# A nanobody against an ArsR/SmtB family transcription factor

The target is an ArsR/SmtB family transcription factor from an unclassified Rufibacter.

Target sequence: MDGSFARVANGLEMAGNAVRLKILFLLSEEQGLCVCDLSDILGVSVSAVSQHLRKMKDRSLIQSMKEGQTIYYSLSPEYGEVLRPFFQIVTESELAETV

Starting nanobody, numbered sequentially rather than by an antibody scheme: QVQLQESGGGLVQAGGSLRLSCAASGSSISDKRVGWYRQAPGKQREFVAISGRRMRGYAGSVKGRFTISRDNAKNTVYLQMNSLEPEDTAVYYCNVYSGGERYWGQGTQVTVSA

Predicted structure:
């Protein structure tokens, strides 16, 4: 009981920011995105995206992997299920309004 | 290694339409993220549209006017541009993310006259 509550609480805390929720949603939909991809799609500075990614990585919501000279991010598998109901609330119309 | 070739640019009057094509060779792009960007003379390149596996996104300045689509049989991605304005004048580039790298096309010129 406590492990599941802790995981959900961690996910909700991090997803309780609009920019982070958008990042998490994009990572749930795409195979690996770098800071530049996220910055372009969201219309948010590289610096701001990097800060959000650091917070979410420190809290284990996302993973990083290096391919060549570039770091790519993906959603940790355990958080995909936790956050899926909330992503479903955010419709494809929200995707069409990116930047 | 994938190679991209844009086409479909040209001169069009304001209010008109064009369809750009981004034809890929060397690898399939049907399951890959493809983006459209544009650059006007003396300005920074800007994001226009993106098509991922299950999502599409548009820059605010083109939303409602531009539509990205795919034809997997032709290994090609399209940008339908409607209600064109002089401010849409630019060289349009496509790119694809594949194997940890971005590959860019050579660009196609779009010119919208008043």
């Amino acid at each position: 009981m406590d492990g599941s509550f802790a995981r959900v609480a961690n996910g909700l805390e991090m997803a309780g920011n609009a920019v982070r929720l958008k990042i998490l949603f994009l990572l749930s939909e795409e195979q690996g995105l770098c800071v530049c991809d996220l910055s372009d799609i969201l219309g948010v500075s590289v610096s701001a995206v990097s800060q959000h990614l650091r917070k979410m990585k420190d809290r284990s919501l996302i993973q990083s992997m290096k391919e060549g000279q570039t770091i790519y991010y993906s959603l940790s598998p355990e958080y995909g299920e936790v956050l899926r109901p909330f992503f479903q609330i955010v419709t494809e119309s929200e995707l069409a309004e990116t930047v | 290694q994938v190679q991209l070739q844009e086409s479909g640019g040209g001169l069009v009057q304001a209010g008109g339409s064009l369809r750009l094509s981004c034809a890929a060779s060397g690898s399939s792009i049907s399951d890959k993220r493809v983006g459209w960007y544009r650059q006007a003379p003396g300005k920074q390149r800007e994001f226009v549209a993106i098509s991922g596996r299950r999502m599409r996104g548009y820059a605010g300045s083109v939303k409602g006017r531009f539509t990205i689509s795919r034809d997997n049989a032709k290994n090609t991605v399209y940008l339908q541009m409607n209600s064109l304005e002089p401010e849409d004048t630019a060289v349009y580039y496509c790119n694809v993310y594949s194997g940890g790298e971005r590959y860019w096309g050579q660009g196609t010129q779009v010119t919208v006259s008043a």

All structures and binding outcomes here are computed predictions, and none was measured in an experiment.

## The CDR2 and CDR3 loops

Trial 1 changed the binder's Ile50 to Lys and Arg56 to Gly in CDR2, and Gly100 to Asn in CDR3. Predicted binding fell below that of the starting nanobody, which stayed the template, the best design so far. Neither version had a reliable placement on the target, so no contact explained the drop.

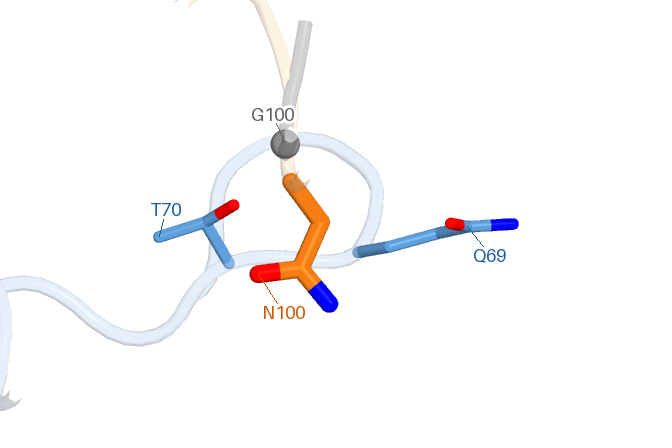
Gly100 to Asn near target Gln69 and Thr70, with the old binder overlaid on the new pose (old side chain gray, new orange, target residues blue). These views use one predicted model apiece and draw its polar contacts as dashes; the text goes by what most predictions agree on, which may be fewer bonds.

Trial 2, Gly100 to Arg and Arg102 to Lys in CDR3, was likely neutral for binding. The loop gained one positive charge and exchanged another, but the binder's position remained uncertain and the template was kept.

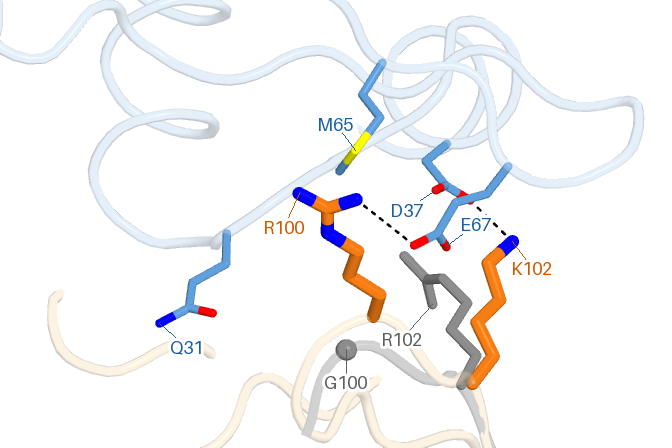
Gly100 to Arg and Arg102 to Lys with target Gln31, Asp37, Met65 and Glu67, the old binder overlaid on the new pose.

In trial 3, modeling suggested that upon changing Gly52 to Arg and Tyr58 to Phe in CDR2, the binder lost affinity. One substitution put a long side chain where there had been none, and the other removed a hydroxyl. With no dependable pose, neither could be singled out.

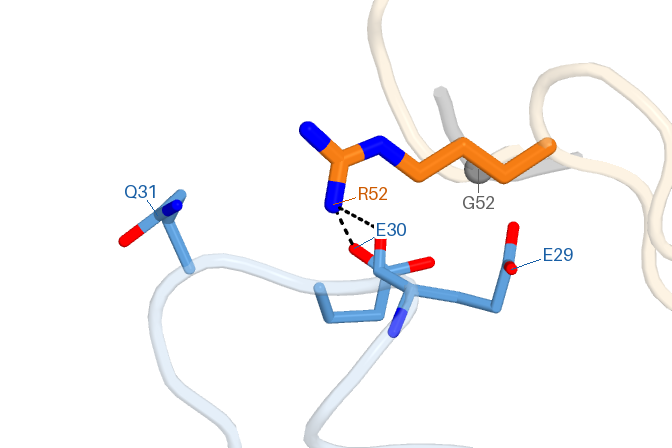
Gly52 to Arg beside target Glu29, Glu30 and Gln31.

Trial 4 combined Arg54 to Asp and Ala59 to Phe in CDR2 with Gly100 to Lys in CDR3, and its predicted binding ranked below the template's. It reversed one charge and added bulk at two small positions, but offered no trustworthy contacts to interpret.

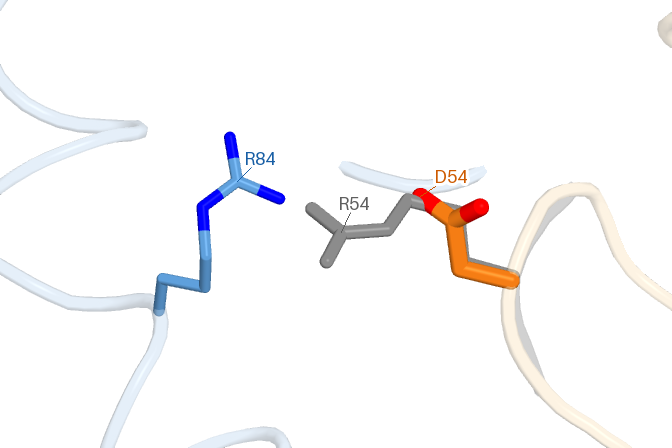
Arg54 to Asp near target Arg84, with the old binder overlaid on the new pose.

## CDR1 position 33 and the other loops

Trial 5, Arg33 to Glu in CDR1 and Tyr97 to Trp in CDR3, was likely detrimental to binding. The pose stayed unresolved, leaving it unclear whether the reversed charge or the larger ring mattered more.

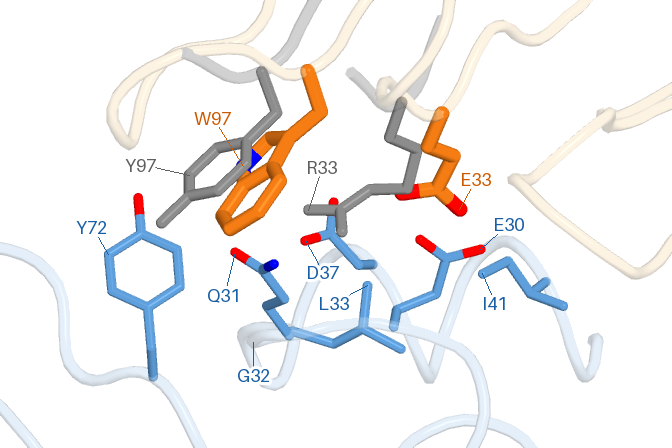
Arg33 to Glu and Tyr97 to Trp with target Glu30 to Leu33, Asp37, Ile41 and Tyr72.

Trial 6 changed only Gly99 to Asp in CDR3, and the binder was predicted to retain its affinity. The loop seemed to tolerate an acid in place of a flexible glycine, although the binder still had no definite placement. The substitution was not kept.

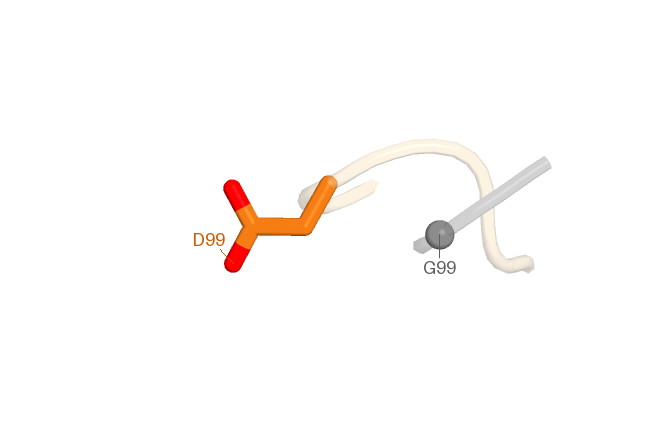
Gly99 to Asp, with no target residue close enough to draw.

Trial 7 made three CDR2 substitutions, Gly52 to Lys, Arg53 to Tyr and Gly57 to Val, which together were predicted to bind less well than the template. Replacing two glycines may have restricted the loop's shape, but there was no credible pose against which to check this.

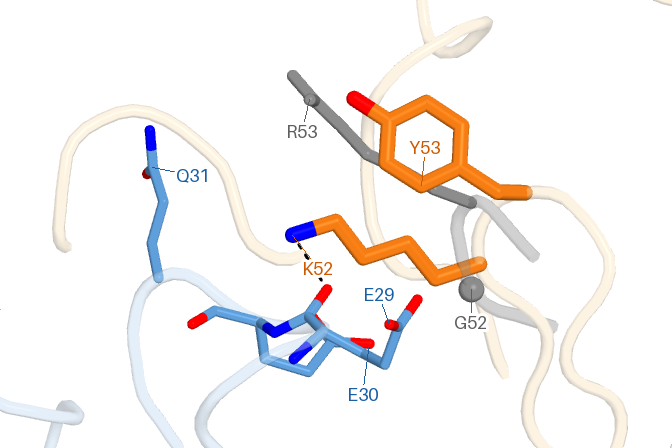
Arg53 to Tyr and Gly52 to Lys near target Glu29, Glu30 and Gln31, the old binder overlaid on the new pose.

Trial 8, Tyr97 to Leu in CDR3, was likely neutral for binding. Trading the aromatic ring for a branched hydrocarbon left the placement unsettled, and the template stood.

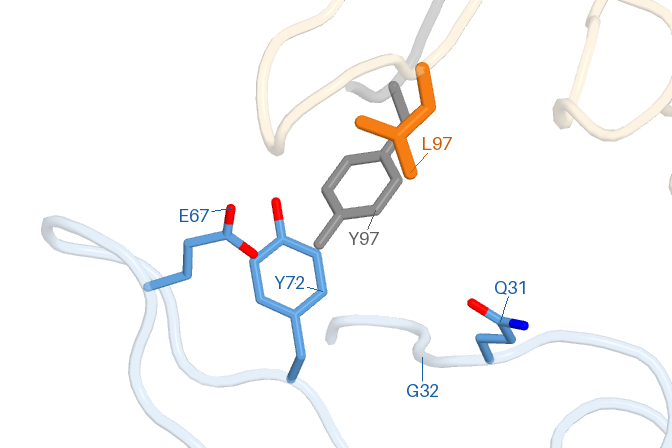
Tyr97 to Leu with target Gln31, Gly32, Glu67 and Tyr72.

Trial 9 changed Arg33 to Tyr, Arg54 to Asn and Gly99 to Asn, one in each CDR, and modeling suggested a loss of affinity. Two positive charges disappeared together, with no reliable contacts to show whether that was the cause.

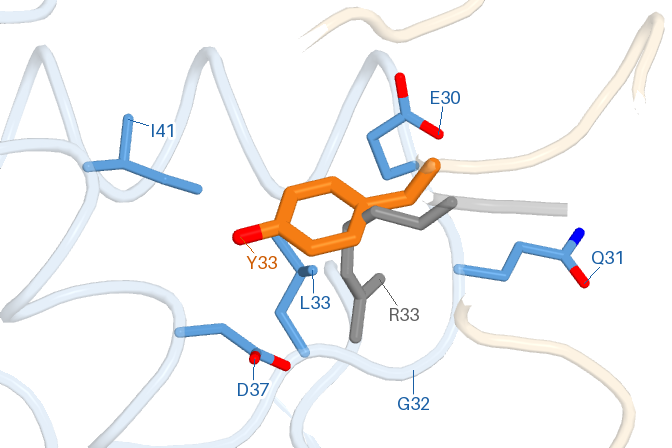
Arg33 to Tyr with target Glu30 to Leu33, Asp37 and Ile41.

Trial 10 paired Arg33 to Gly in CDR1 with Gly52 to Ala in CDR2, and its computed binding came out below the template's. This pose was also uncertain. Every replacement of Arg33 or Gly52 had ranked lower, though always alongside other substitutions.

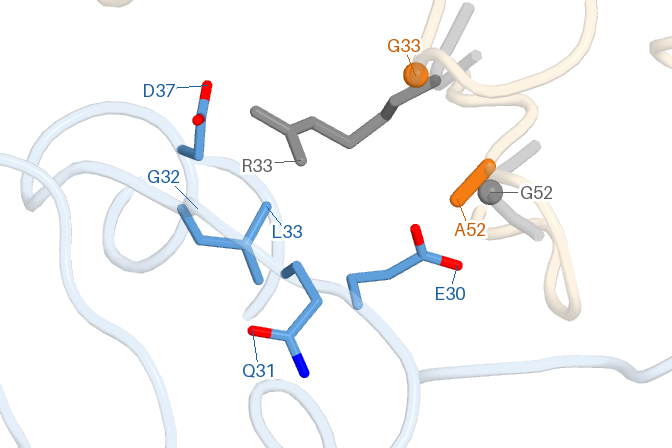
Arg33 to Gly and Gly52 to Ala with target Glu30 to Leu33 and Asp37.

## CDR2 positions 54 to 58, with CDR3

Trial 11, Arg54 to Asn and Tyr58 to Thr in CDR2 with Glu101 to Trp in CDR3, was likely neutral for binding. Losing Arg54 carried no evident net cost in this combination, but no firm pose emerged. The starting nanobody remained the template.

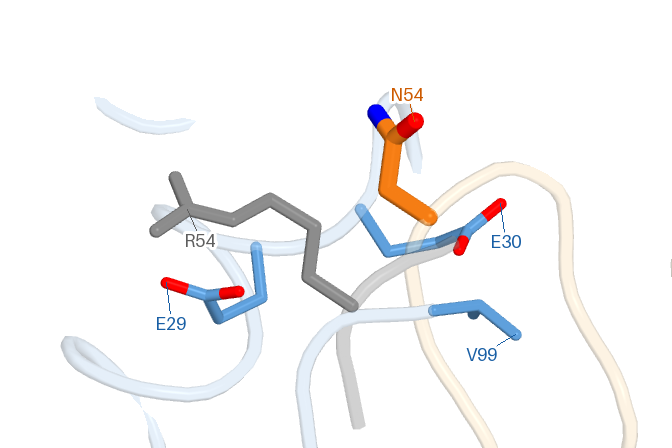
Arg54 to Asn near target Glu29, Glu30 and Val99.

Trial 12 changed Met55 to Ile and Gly57 to Ala in CDR2, and modeling suggested that the binder gained affinity. For the first time it had a well-defined position on the target. Its Ile55 rested against the target's helical Leu26 and the nearby Glu30, while its Ala57 touched target Val99 at the end of the chain.

Isoleucine is more rigid than methionine, and alanine allows fewer backbone shapes than glycine, so the pair may have steadied the loop while supplying compact nonpolar surfaces. Neither was tested alone. Both were carried into the new template.

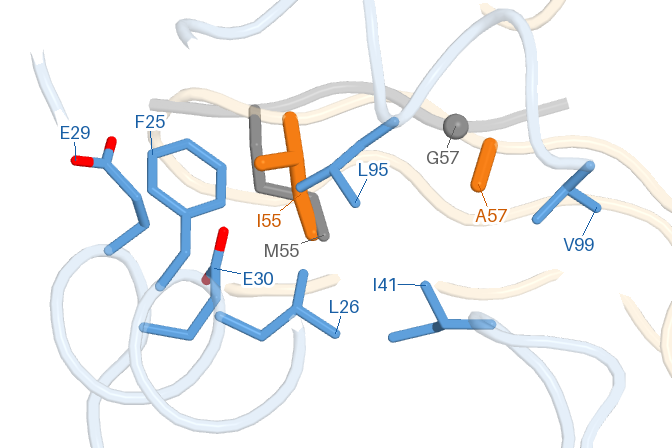
Met55 to Ile and Gly57 to Ala with target Phe25, Leu26, Glu29, Glu30, Ile41, Leu95 and Val99.

## Around the target's Asp37 and Glu30

Trial 13 changed Tyr97 to Arg in CDR3, and predicted binding rose far above the template's. The tyrosine had lain against target Gly32 and Tyr72. The arginine instead packed against target Cys34 and formed a salt bridge with Asp37, on a target helix. Elsewhere, the backbone of binder Gly100 gained a hydrogen bond to target Thr70, and binder Ala57 lost its contact with target Val99.

This single substitution suggested that position 97 benefits from a polar group able to reach the Asp37 carboxylate. That would fit the lack of gain from leucine, although leucine was tried on the earlier template. Arg97 was carried forward.

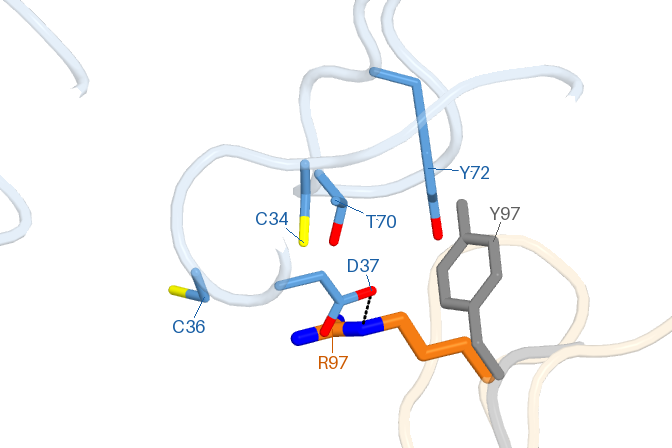
Tyr97 to Arg with target Cys34, Cys36, Asp37, Thr70 and Tyr72, the old binder overlaid on the new pose.

Trial 14 combined Arg53 to Ser in CDR2 with Gly99 to Asp in CDR3, and the binder was predicted to keep about the same affinity. Arg53 had made a backbone hydrogen bond to target Glu30 and leaned on Gln31. Serine kept that bond and gave up the Gln31 contact, but added a second hydrogen bond to Glu30.

Binder Gly99 had only grazed target Glu67 and Gly68, whereas Asp99 brought a negative charge close to that of Glu67. A gain at one site may have offset repulsion at the other, or both effects may have been small, as Asp99 alone had been neutral in trial 6. The template did not change.

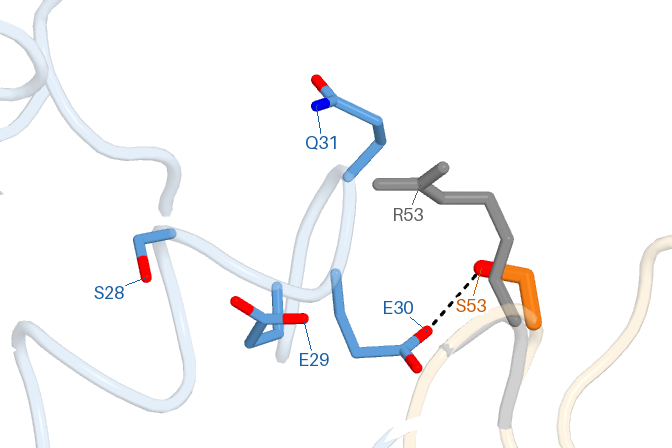
Arg53 to Ser with target Ser28, Glu29, Glu30 and Gln31.

Trial 15 changed Ser28 to Asp in CDR1, Arg53 to Ser in CDR2 and Arg97 to Gln in CDR3, and modeling suggested a gain in affinity. Binder position 28 had no persistent target contact before or after. Ser53 again traded the packing on target Gln31 for an extra hydrogen bond to Glu30. Gln97 gave up the arginine's salt bridge and Cys34 contact, and instead hydrogen-bonded to both target Asp37 and Tyr72.

A glutamine amide can donate and accept hydrogen bonds, which may suit a spot between a carboxylate and a tyrosine hydroxyl. A positive charge at 97 thus appeared dispensable, though the gain could not be assigned to any one substitution. All three entered the template.

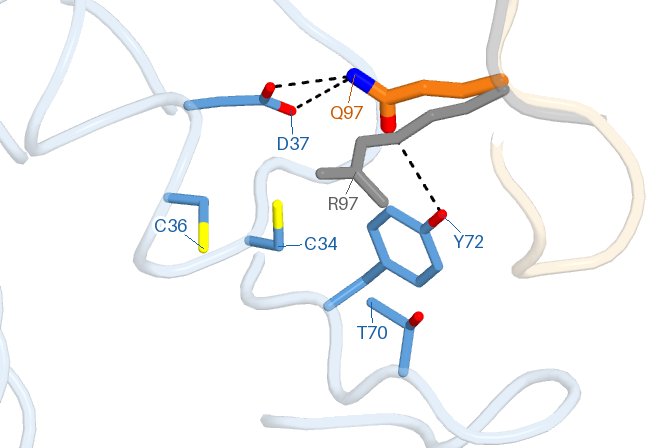
Arg97 to Gln with target Cys34, Cys36, Asp37, Thr70 and Tyr72.

## CDR2 and the target's C-terminal tail

Trial 16 changed Ile55 to Thr and Ala57 to Thr in CDR2, and Glu101 to Val in CDR3. Predicted binding fell far below the template's, and the binder no longer had a reliable pose. In the template, Ile55 had packed against target Glu29, Glu30 and Ala96, with a backbone hydrogen bond to Glu30. Ala57 had nestled against target Ile41 and Ala96, while binder Glu101 only brushed target Gln69.

Threonine is smaller and more polar than isoleucine, and bulkier and more polar than alanine. Disturbed CDR2 packing was therefore a plausible cause, though a contribution from Val101 could not be excluded. The substitutions were discarded.

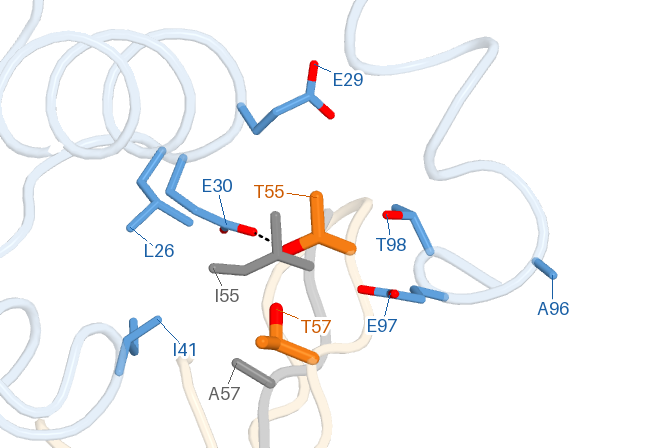
Ile55 to Thr and Ala57 to Thr with target Leu26, Glu29, Glu30, Ile41, Ala96, Glu97 and Thr98.

## The whole interface

The best design came from trial 15 and was predicted to bind far better than the starting nanobody, with a confidently modelled interface. It carried Ser28 to Asp, Arg53 to Ser, Met55 to Ile, Gly57 to Ala and Tyr97 to Gln.

Final sequence: QVQLQESGGGLVQAGGSLRLSCAASGSDISDKRVGWYRQAPGKQREFVAISGSRIRAYAGSVKGRFTISRDNAKNTVYLQMNSLEPEDTAVYYCNVQSGGERYWGQGTQVTVSA

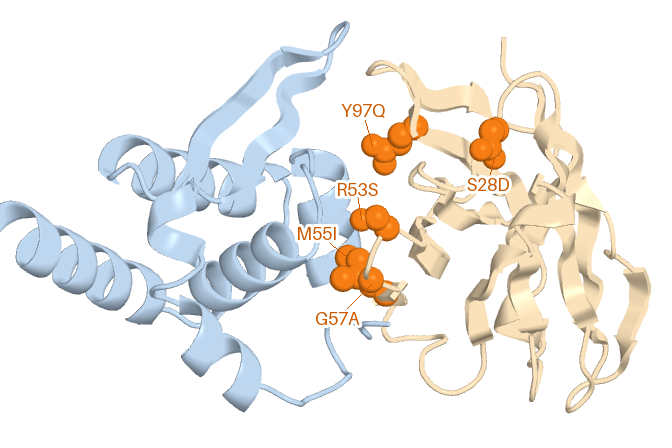
The final complex, with the target pale blue, the binder pale orange and side chains that differ from the start as orange spheres.

## What this target wants from a binder

The predictions favored basic and polar side chains facing the target's acidic residues. Binder Arg33 formed salt bridges with both Glu30 and Asp37, Arg54 with Glu29, and Arg102 with Asp37. At binder position 97 they favored a hydrogen-bond donor that reaches Asp37, either arginine or glutamine. Serine at 53 offered a compact partner for target Glu30.

They also favored nonpolar packing in CDR2, with isoleucine at 55 and alanine at 57 meeting target Ala96, and Ile50 joining Ala57 on target Ile41. Backbone hydrogen bonds tied binder Arg54 and Arg56 to the target's tail at Val99 and Glu97, and binder Gly100 to target Thr70. In the framework, Tyr37 and Phe47 met target Asp40 and Lys63 bonded to the backbone of target Ser93, though none of the three was varied.

The predictions argued against putting threonines at 55 and 57 and, more tentatively, against replacing Arg33 or Gly52, all on evidence from combined substitutions. An acid at binder position 99, close to target Glu67, brought no predicted benefit.